# Reshaping a nanobody against ORF54

The starting design is a 120-residue nanobody that sits against a largely helical surface of ORF54, using its framework and all three CDR loops.

Target sequence: MPMYTLENYLSTSAEDAKTSLKDLLVSNPEQALTMANSILEATKDSEGRKTLRKTASSIARQATKTISNHGGQNARS

Starting nanobody: QVQLQESGGGLVQAGGSLRLSCAASGSISSIDVMGWYRQAPGKQRELVAHSLKSGSTRYADSVKGRFTISRDNAKNTVYLQMNSLKPEDTAVYYCNALIFLSSGGVDNYWGQGTQVTVSS

Backbone model:
Amino acid sequence: MPMYTLENYLSTSAEDAKTSLKDLLVSNPEQALTMANSILEATKDSEGRKTLRKTASSIARQATKTISNHGGQNARS
Amino acid sequence: QVQLQESGGGLVQAGGSLRLSCAASGSISSIDVMGWYRQAPGKQRELVAHSLKSGSTRYADSVKGRFTISRDNAKNTVYLQMNSLKPEDTAVYYCNALIFLSSGGVDNYWGQGTQVTVSS
């Protein structure tokens, strides 16, 4: 059962977390953004989670672009 | 060890409000992340809101501006104030608590869930 929970991302390998976050990004970019930012906040003092944090940052940036393309394209100035 | 008990769910009309509570056994101040997830029938459990020990909060975009998470450390309780409810908010709401271990692992606790039904 896929688990898009903060605990799962903090407990799984960085590679499995990346795969899961990419899947979430495709199916629900708003949830992907929210979860990526939650990971970053929860791990801001962690020394051993650099790869997870890099993935979360990338997912947050990608999710932001996806949301902007769907919701904000017509408001561009 | 932490045990979580949700309450405050029920049936409410669209546009209405509910306040969910999650009471924790033990000191809530030892919990690094308290949060709410929800699961509608046939759907994946999804994040609604998190509250970190630092006081930082995060919300799913679908509830931002309508829901507010807060903590009461004296009562070992976290709340989810849900305003302007929509039928799409219908789900079982679960409280979640995480404790970060010095070993690098995470202790994870779930409540049993409370049903929220929003009628149109």

Residues are numbered sequentially along each chain, not by an antibody scheme, and belong to the nanobody unless marked as the target's. V33, Y37, H50 and L98 gather around target L6. CDR2 meets the target helix carrying N37, S38 and E41, while CDR3 reaches target E7, L10 and R49.

All structures and binding effects here come from computer prediction, not from experiment. Each mutant is built on and compared with the incumbent, the best design so far.

## R to G at position 58, G to L at position 104

R58 in CDR2 rests against target N37, and the backbone of G104 in CDR3 hydrogen-bonds to target R49. What follows from removing one side chain and adding another?

The pair is predicted to weaken binding. No reliable pose emerges, so lost packing at 58 and added bulk at 104 both remain possible causes.

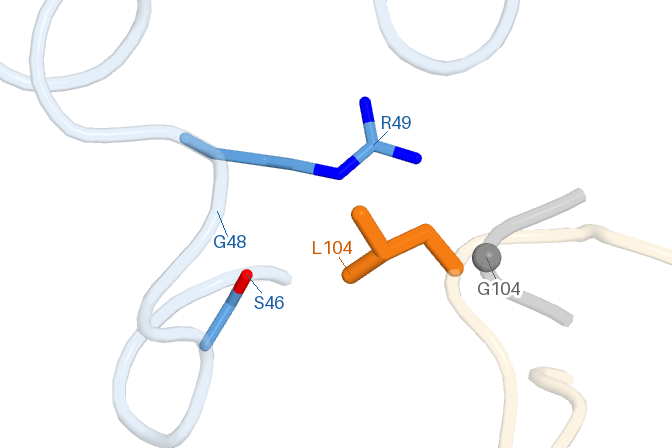
G to L at position 104 near target S46, G48 and R49, with the old side chain gray, the new orange and the target blue. These views use one predicted model apiece and draw its polar contacts as dashes; the text counts only contacts that most of the models share.

## S to R at position 56, L to H at position 98

S56 in CDR2 grazes target E41, while L98 in CDR3 lies against target L6 and E7. How do arginine and histidine fare?

The mutant comes out behind in the prediction, with no dependable placement. Polar histidine may suit target L6 poorly, though arginine could also contribute.

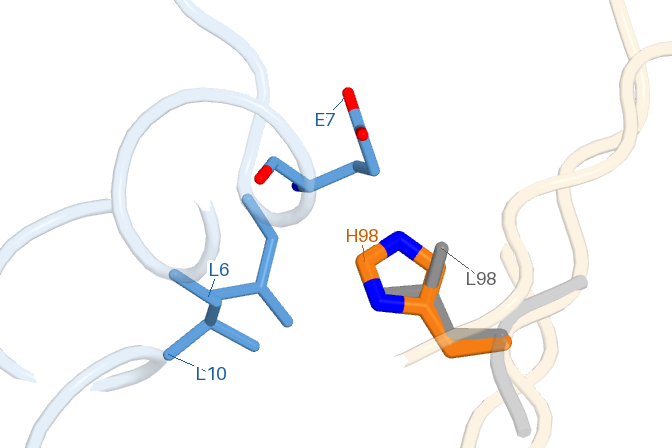
L to H at position 98, overlaid beside target L6, E7 and L10.

## D to N at position 32, R to E at position 58

D32 in CDR1 has no stable target contact, and R58 touches target N37. What happens when one charge is removed and the other reversed?

Predicted binding weakens, and the pose is uncertain. Glutamate may be repelled by nearby target E41, but its effect is not isolated here.

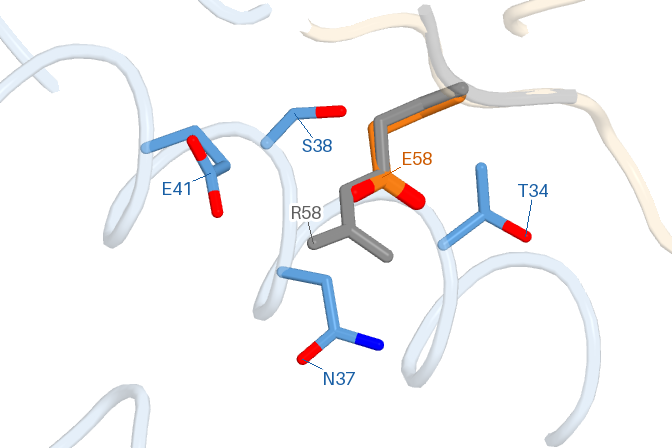
R to E at position 58, overlaid beside target N37 and E41.

## L to F at position 98

What does an aromatic ring do where leucine meets target L6 and E7?

It is predicted to weaken binding. No trustworthy contacts are available, but the result suggests that being hydrophobic is not enough here.

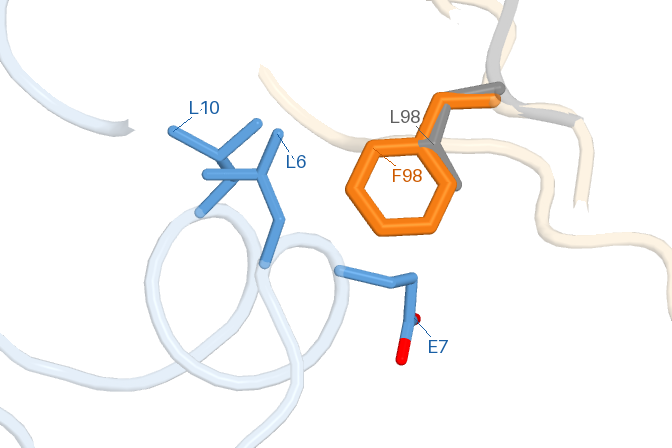
L to F at position 98, overlaid beside target L6, E7 and L10.

## Y to A at position 59, L to F at position 98

Y59 in CDR2 brushes target T34. What if it is trimmed while phenylalanine replaces the leucine beside target L6 and E7?

This mutant also falls behind in the prediction, without a clear pose. Phenylalanine alone already does that, so alanine's effect is unknown.

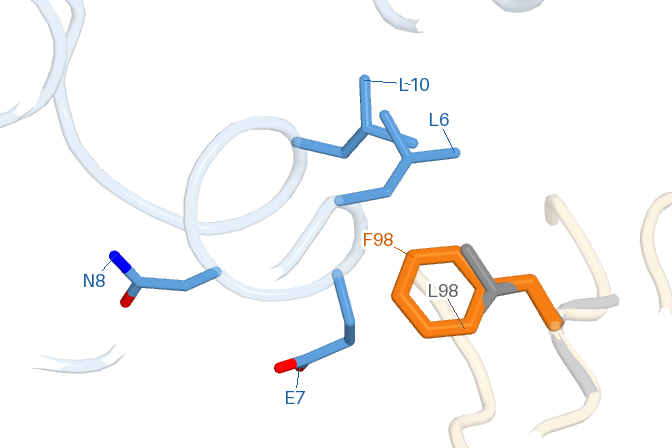
L to F at position 98, overlaid beside target L6, E7, N8 and L10.

## S to N at position 56, R to H at position 58

S56 skims target E41, and R58 leans on target N37. How do asparagine and histidine compare?

The prediction is about level, and the incumbent stays. N56 and S54 hydrogen-bond to target E41, and H58 contacts target N37 and S38. The new bonds may only repay the cost of taking polar groups out of water.

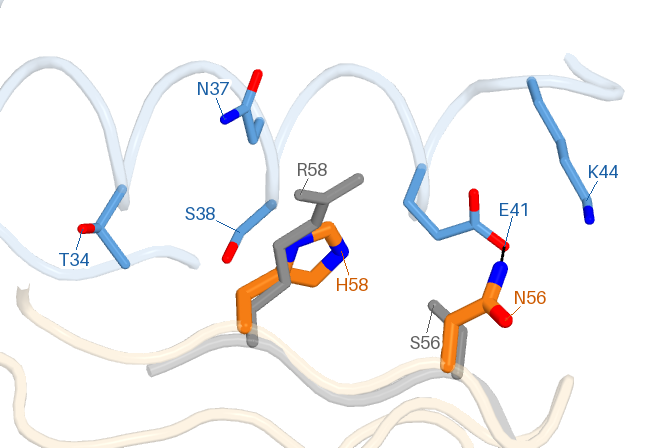
S to N at position 56 and R to H at position 58, near target N37, S38 and E41.

## L to G at position 98

What if the side chain touching target L6 and E7 is removed altogether?

Glycine is predicted to weaken binding and yields no reliable pose. Together with phenylalanine, this suggests a site sensitive to size and shape.

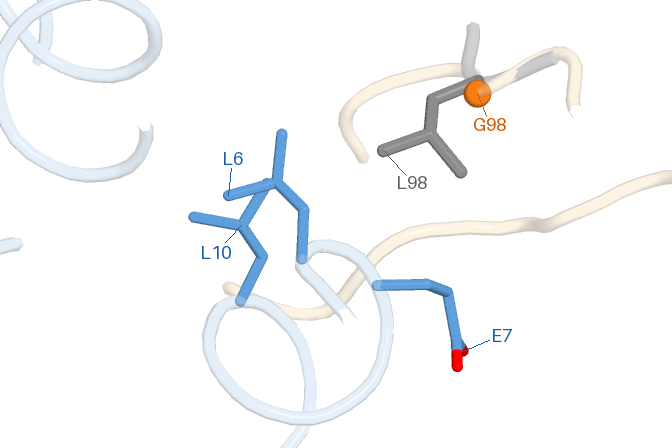
L to G at position 98, overlaid beside target L6, E7 and L10.

## I to S at position 28, L to I at position 52

I28 in CDR1 makes no lasting target contact, while L52 in CDR2 meets target E41. What do serine and isoleucine change?

The mutant comes out ahead in the prediction and becomes the incumbent. I52 touches target S38 as well as E41, H50 settles against target S38, and S54 hydrogen-bonds to target E41. Since S28 stays off the interface, isoleucine's branching is the likelier cause, though it is not tested alone.

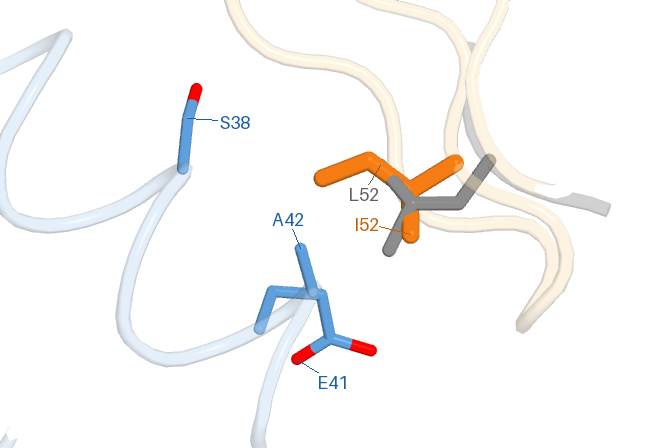
L to I at position 52, near target S38, E41 and A42.

## Y to F at position 59

Y59 now hydrogen-bonds through its backbone to target T34. Does its hydroxyl matter?

Predicted binding is essentially unchanged, so tyrosine stays. F59 keeps the bond, as expected for an interaction that does not use the side chain.

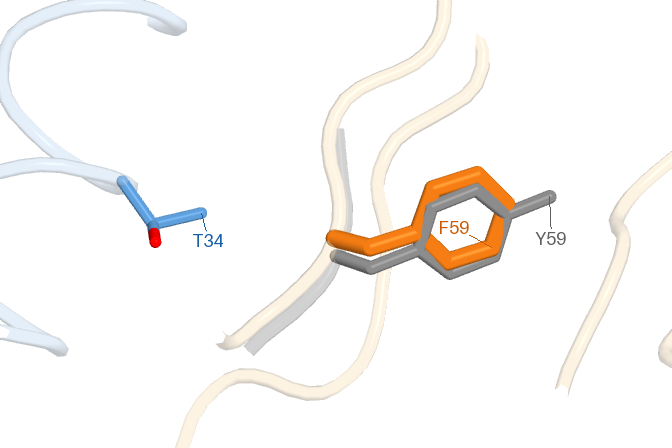
Y to F at position 59, near target T34.

## V to I at position 33, L to I at position 98

V33 in CDR1 touches target L6, and L98 touches target L6 and E7. What does isoleucine do at both sites?

The pair is predicted to weaken binding greatly, leaving no dependable pose. An extra carbon and a moved branch may spoil the fit around target L6, with either or both responsible.

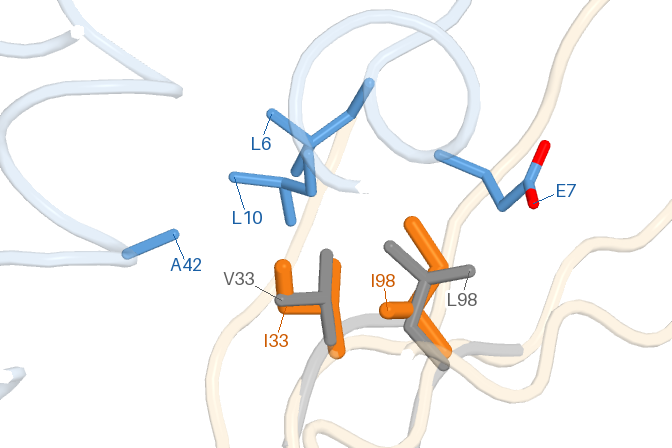
V to I at position 33 and L to I at position 98, overlaid beside target L6, E7 and L10.

## F to L at position 100, L to K at position 101

In CDR3, F100 lies against target L10 and A42, while L101 has no consistent partner. How do leucine and lysine fare?

They are predicted to strengthen binding, and both are carried forward. L100 contacts target L10 and R49, K101 grazes target R49, and the G105 backbone hydrogen-bonds to that arginine. R45 also reaches target P2. The smaller side chain may let the loop settle, or lysine may better suit an exposed site.

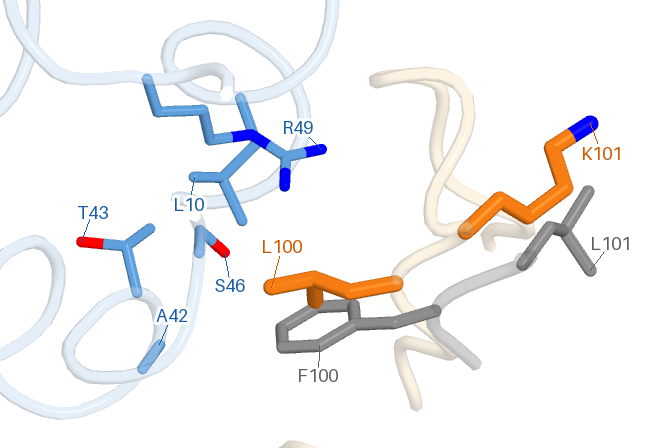
F to L at position 100 and L to K at position 101, near target L10, A42 and R49.

## S to F at position 54, G to D at position 104

S54 in CDR2 lightly touches target E41 and K44, and the G104 backbone bonds to target R49. What do a ring and an acid bring?

The mutant comes out far behind in the prediction. Aspartate could in principle pair with arginine, but no reliable pose supports that. Bulk at 54 or lost flexibility at 104 may be responsible.

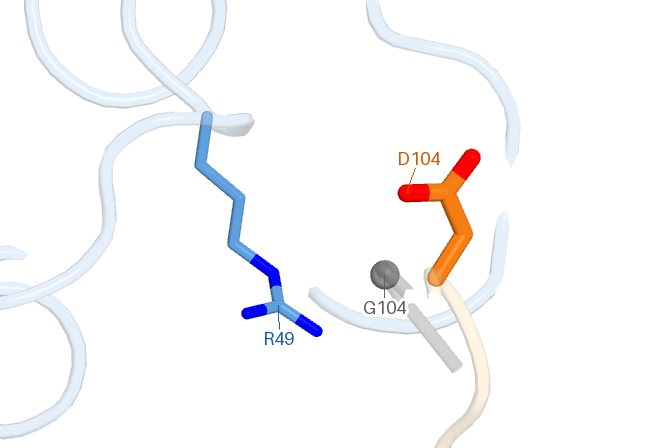
G to D at position 104, overlaid beside target R49.

## R to N at position 58, N to K at position 108

R58 now forms a salt bridge with target E41 besides touching target N37, and N108 in CDR3 meets target E7. What if the positive charge moves from 58 to 108?

The prediction is roughly a tie, and neither substitution is kept. In a shifted pose, K108 forms a salt bridge with target E7, and N58 hydrogen-bonds to target Q31. Lost hydrogen bonds from Y37 and L47 may offset these gains.

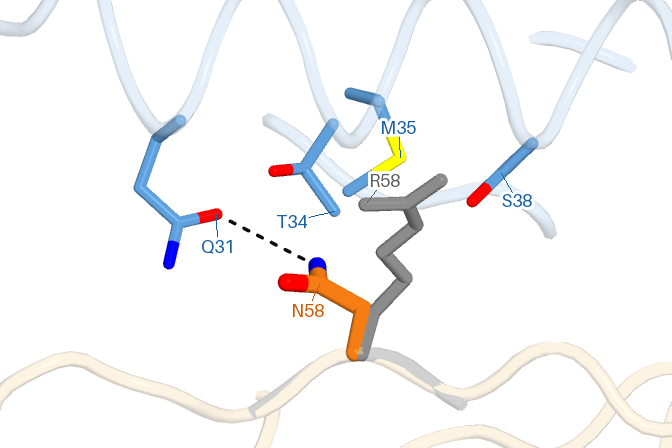
R to N at position 58, overlaid beside target Q31 and T34.

## S to G at position 56, L to T at position 98

S56 now rests on target E41, and L98 on target L6 and E7. What happens when both shrink?

Predicted binding weakens sharply. The pose shifts, G56 has no stable contact, and T98 hydrogen-bonds to target N37 instead. Losing leucine's fit is a plausible cause, though glycine may contribute.

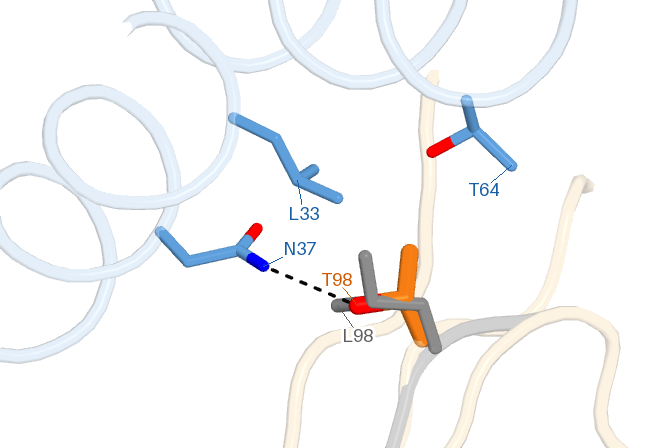
L to T at position 98, overlaid beside target L33, N37 and T64.

## R to I at position 58

R58 touches target N37 and pairs with target E41. What does a shorter, uncharged side chain do?

Isoleucine is predicted to strengthen binding greatly, and this mutant becomes the incumbent. I58 lies across target T34, N37, S38 and E41, while S56 gains a hydrogen bond to target E41. Compact packing across successive helical turns appears to outweigh the lost salt bridge.

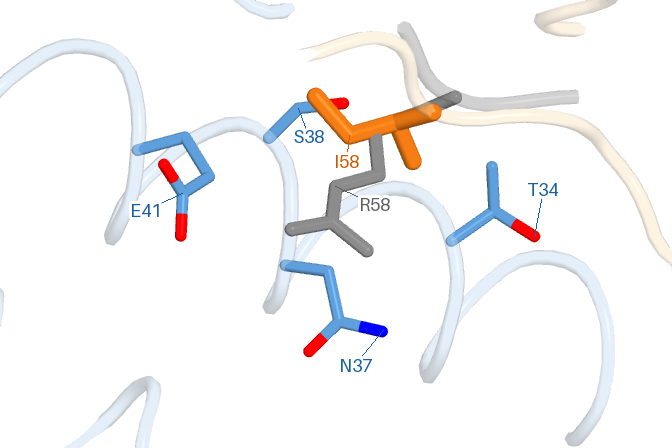
R to I at position 58, near target T34, N37, S38 and E41.

## S to F at position 54

S54 now hydrogen-bonds to target K44. How does phenylalanine fare by itself?

It comes out far behind in the prediction. The nanobody adopts a different pose, with F54 against target L40 and E41. The ring cannot replace serine's hydroxyl and probably fits the earlier arrangement poorly.

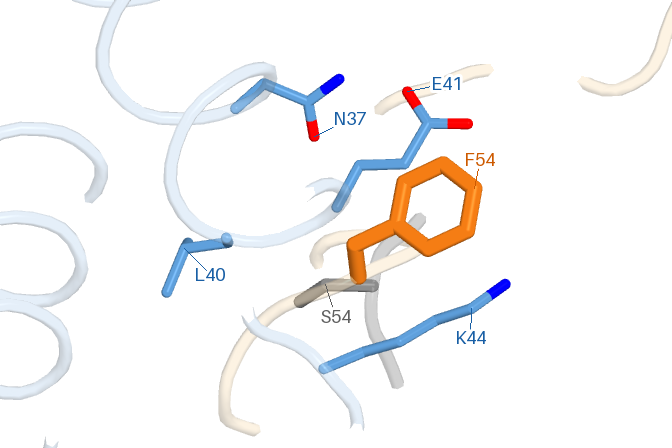
S to F at position 54, overlaid beside target L40, E41 and K44.

## I to E at position 58

I58 spans target T34, N37, S38 and E41. How does glutamate suit these polar neighbors?

It is predicted to weaken binding. E58 retains only target N37 and S38, suggesting a cost from reduced packing and perhaps repulsion by target E41.

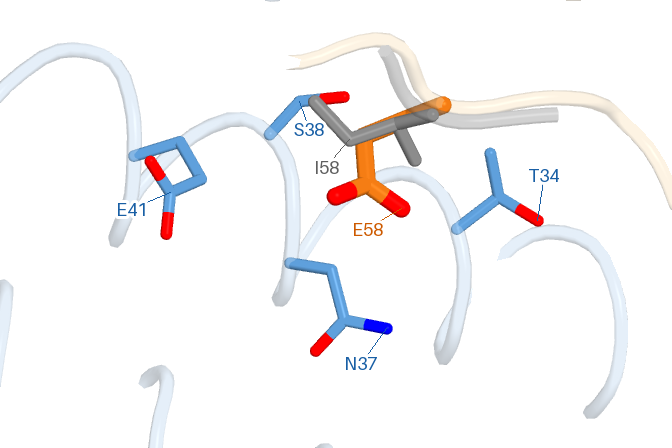
I to E at position 58, near target T34, N37, S38 and E41.

## Y to F at position 59, G to A at position 104

Y59 now just brushes target T34, and the G104 backbone bonds to target R49. What follows from dropping a hydroxyl and adding a methyl?

Predicted binding holds about steady, and the incumbent remains. F59 still brushes target T34, and A104 grazes target L10 and R49. The G105 backbone takes over the hydrogen bond, which may compensate.

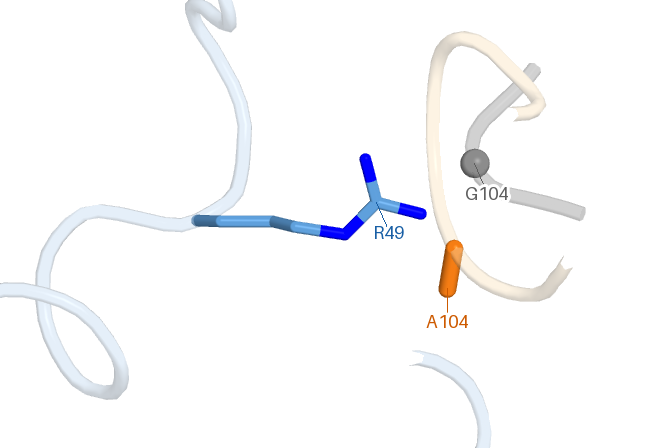
G to A at position 104, near target R49.

## I to L at position 58, L to I at position 100

I58 covers target T34, N37, S38 and E41, while L100 meets target L10. Does exchanging these isomers matter?

The prediction is about even, so neither substitution is kept. L58 loses target T34 but holds the rest, and I100 still meets target L10. Both sites seem to tolerate either branching pattern.

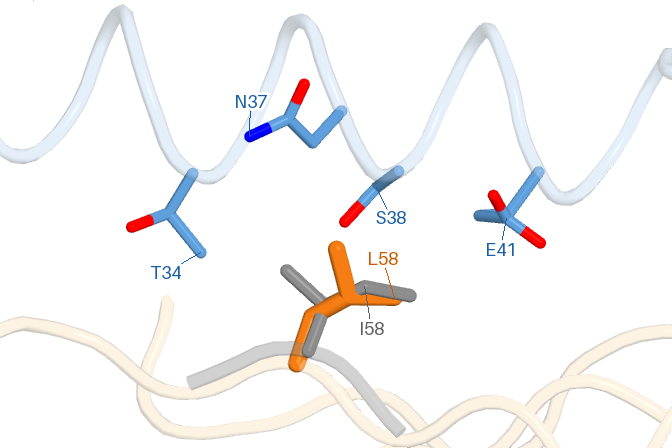
I to L at position 58, near target T34, N37, S38 and E41.

## The final design and what ORF54 favors

The best design carries I to S at position 28, L to I at position 52, R to I at position 58, F to L at position 100 and L to K at position 101. It comes out far ahead of the start in the prediction, with a confidently modelled interface.

Final sequence: QVQLQESGGGLVQAGGSLRLSCAASGSSSSIDVMGWYRQAPGKQRELVAHSIKSGSTIYADSVKGRFTISRDNAKNTVYLQMNSLKPEDTAVYYCNALILKSSGGVDNYWGQGTQVTVSS

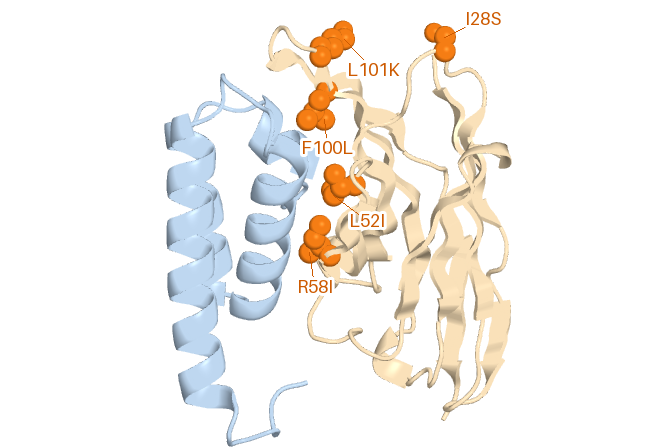
The final complex, with the target pale blue, the nanobody pale orange and side chains that differ from the start as orange spheres.

The predictions favor well-fitted aliphatic side chains in two areas. Around target L6, E7 and L10, they favor keeping V33 and especially L98, with leucine or isoleucine at 100. Along the target helix from T34 to E41, they favor isoleucine or leucine at 58 and probably isoleucine at 52.

Small polar residues complete the modelled fit, with S54 bonding to target K44, S56 to target E41, and the backbone around G104 to target R49. Y37, L47, H50 and W110 also form part of the interface, but no mutant tests them.

The predictions argue against replacing L98, placing glutamate at 58 or putting phenylalanine at 54. Residues larger than alanine at 104 are suspect, although they appear only alongside other substitutions. Extra hydrogen bonds or salt bridges do not reliably strengthen predicted binding, and the clearest gain comes from a compact side chain that fits the helix.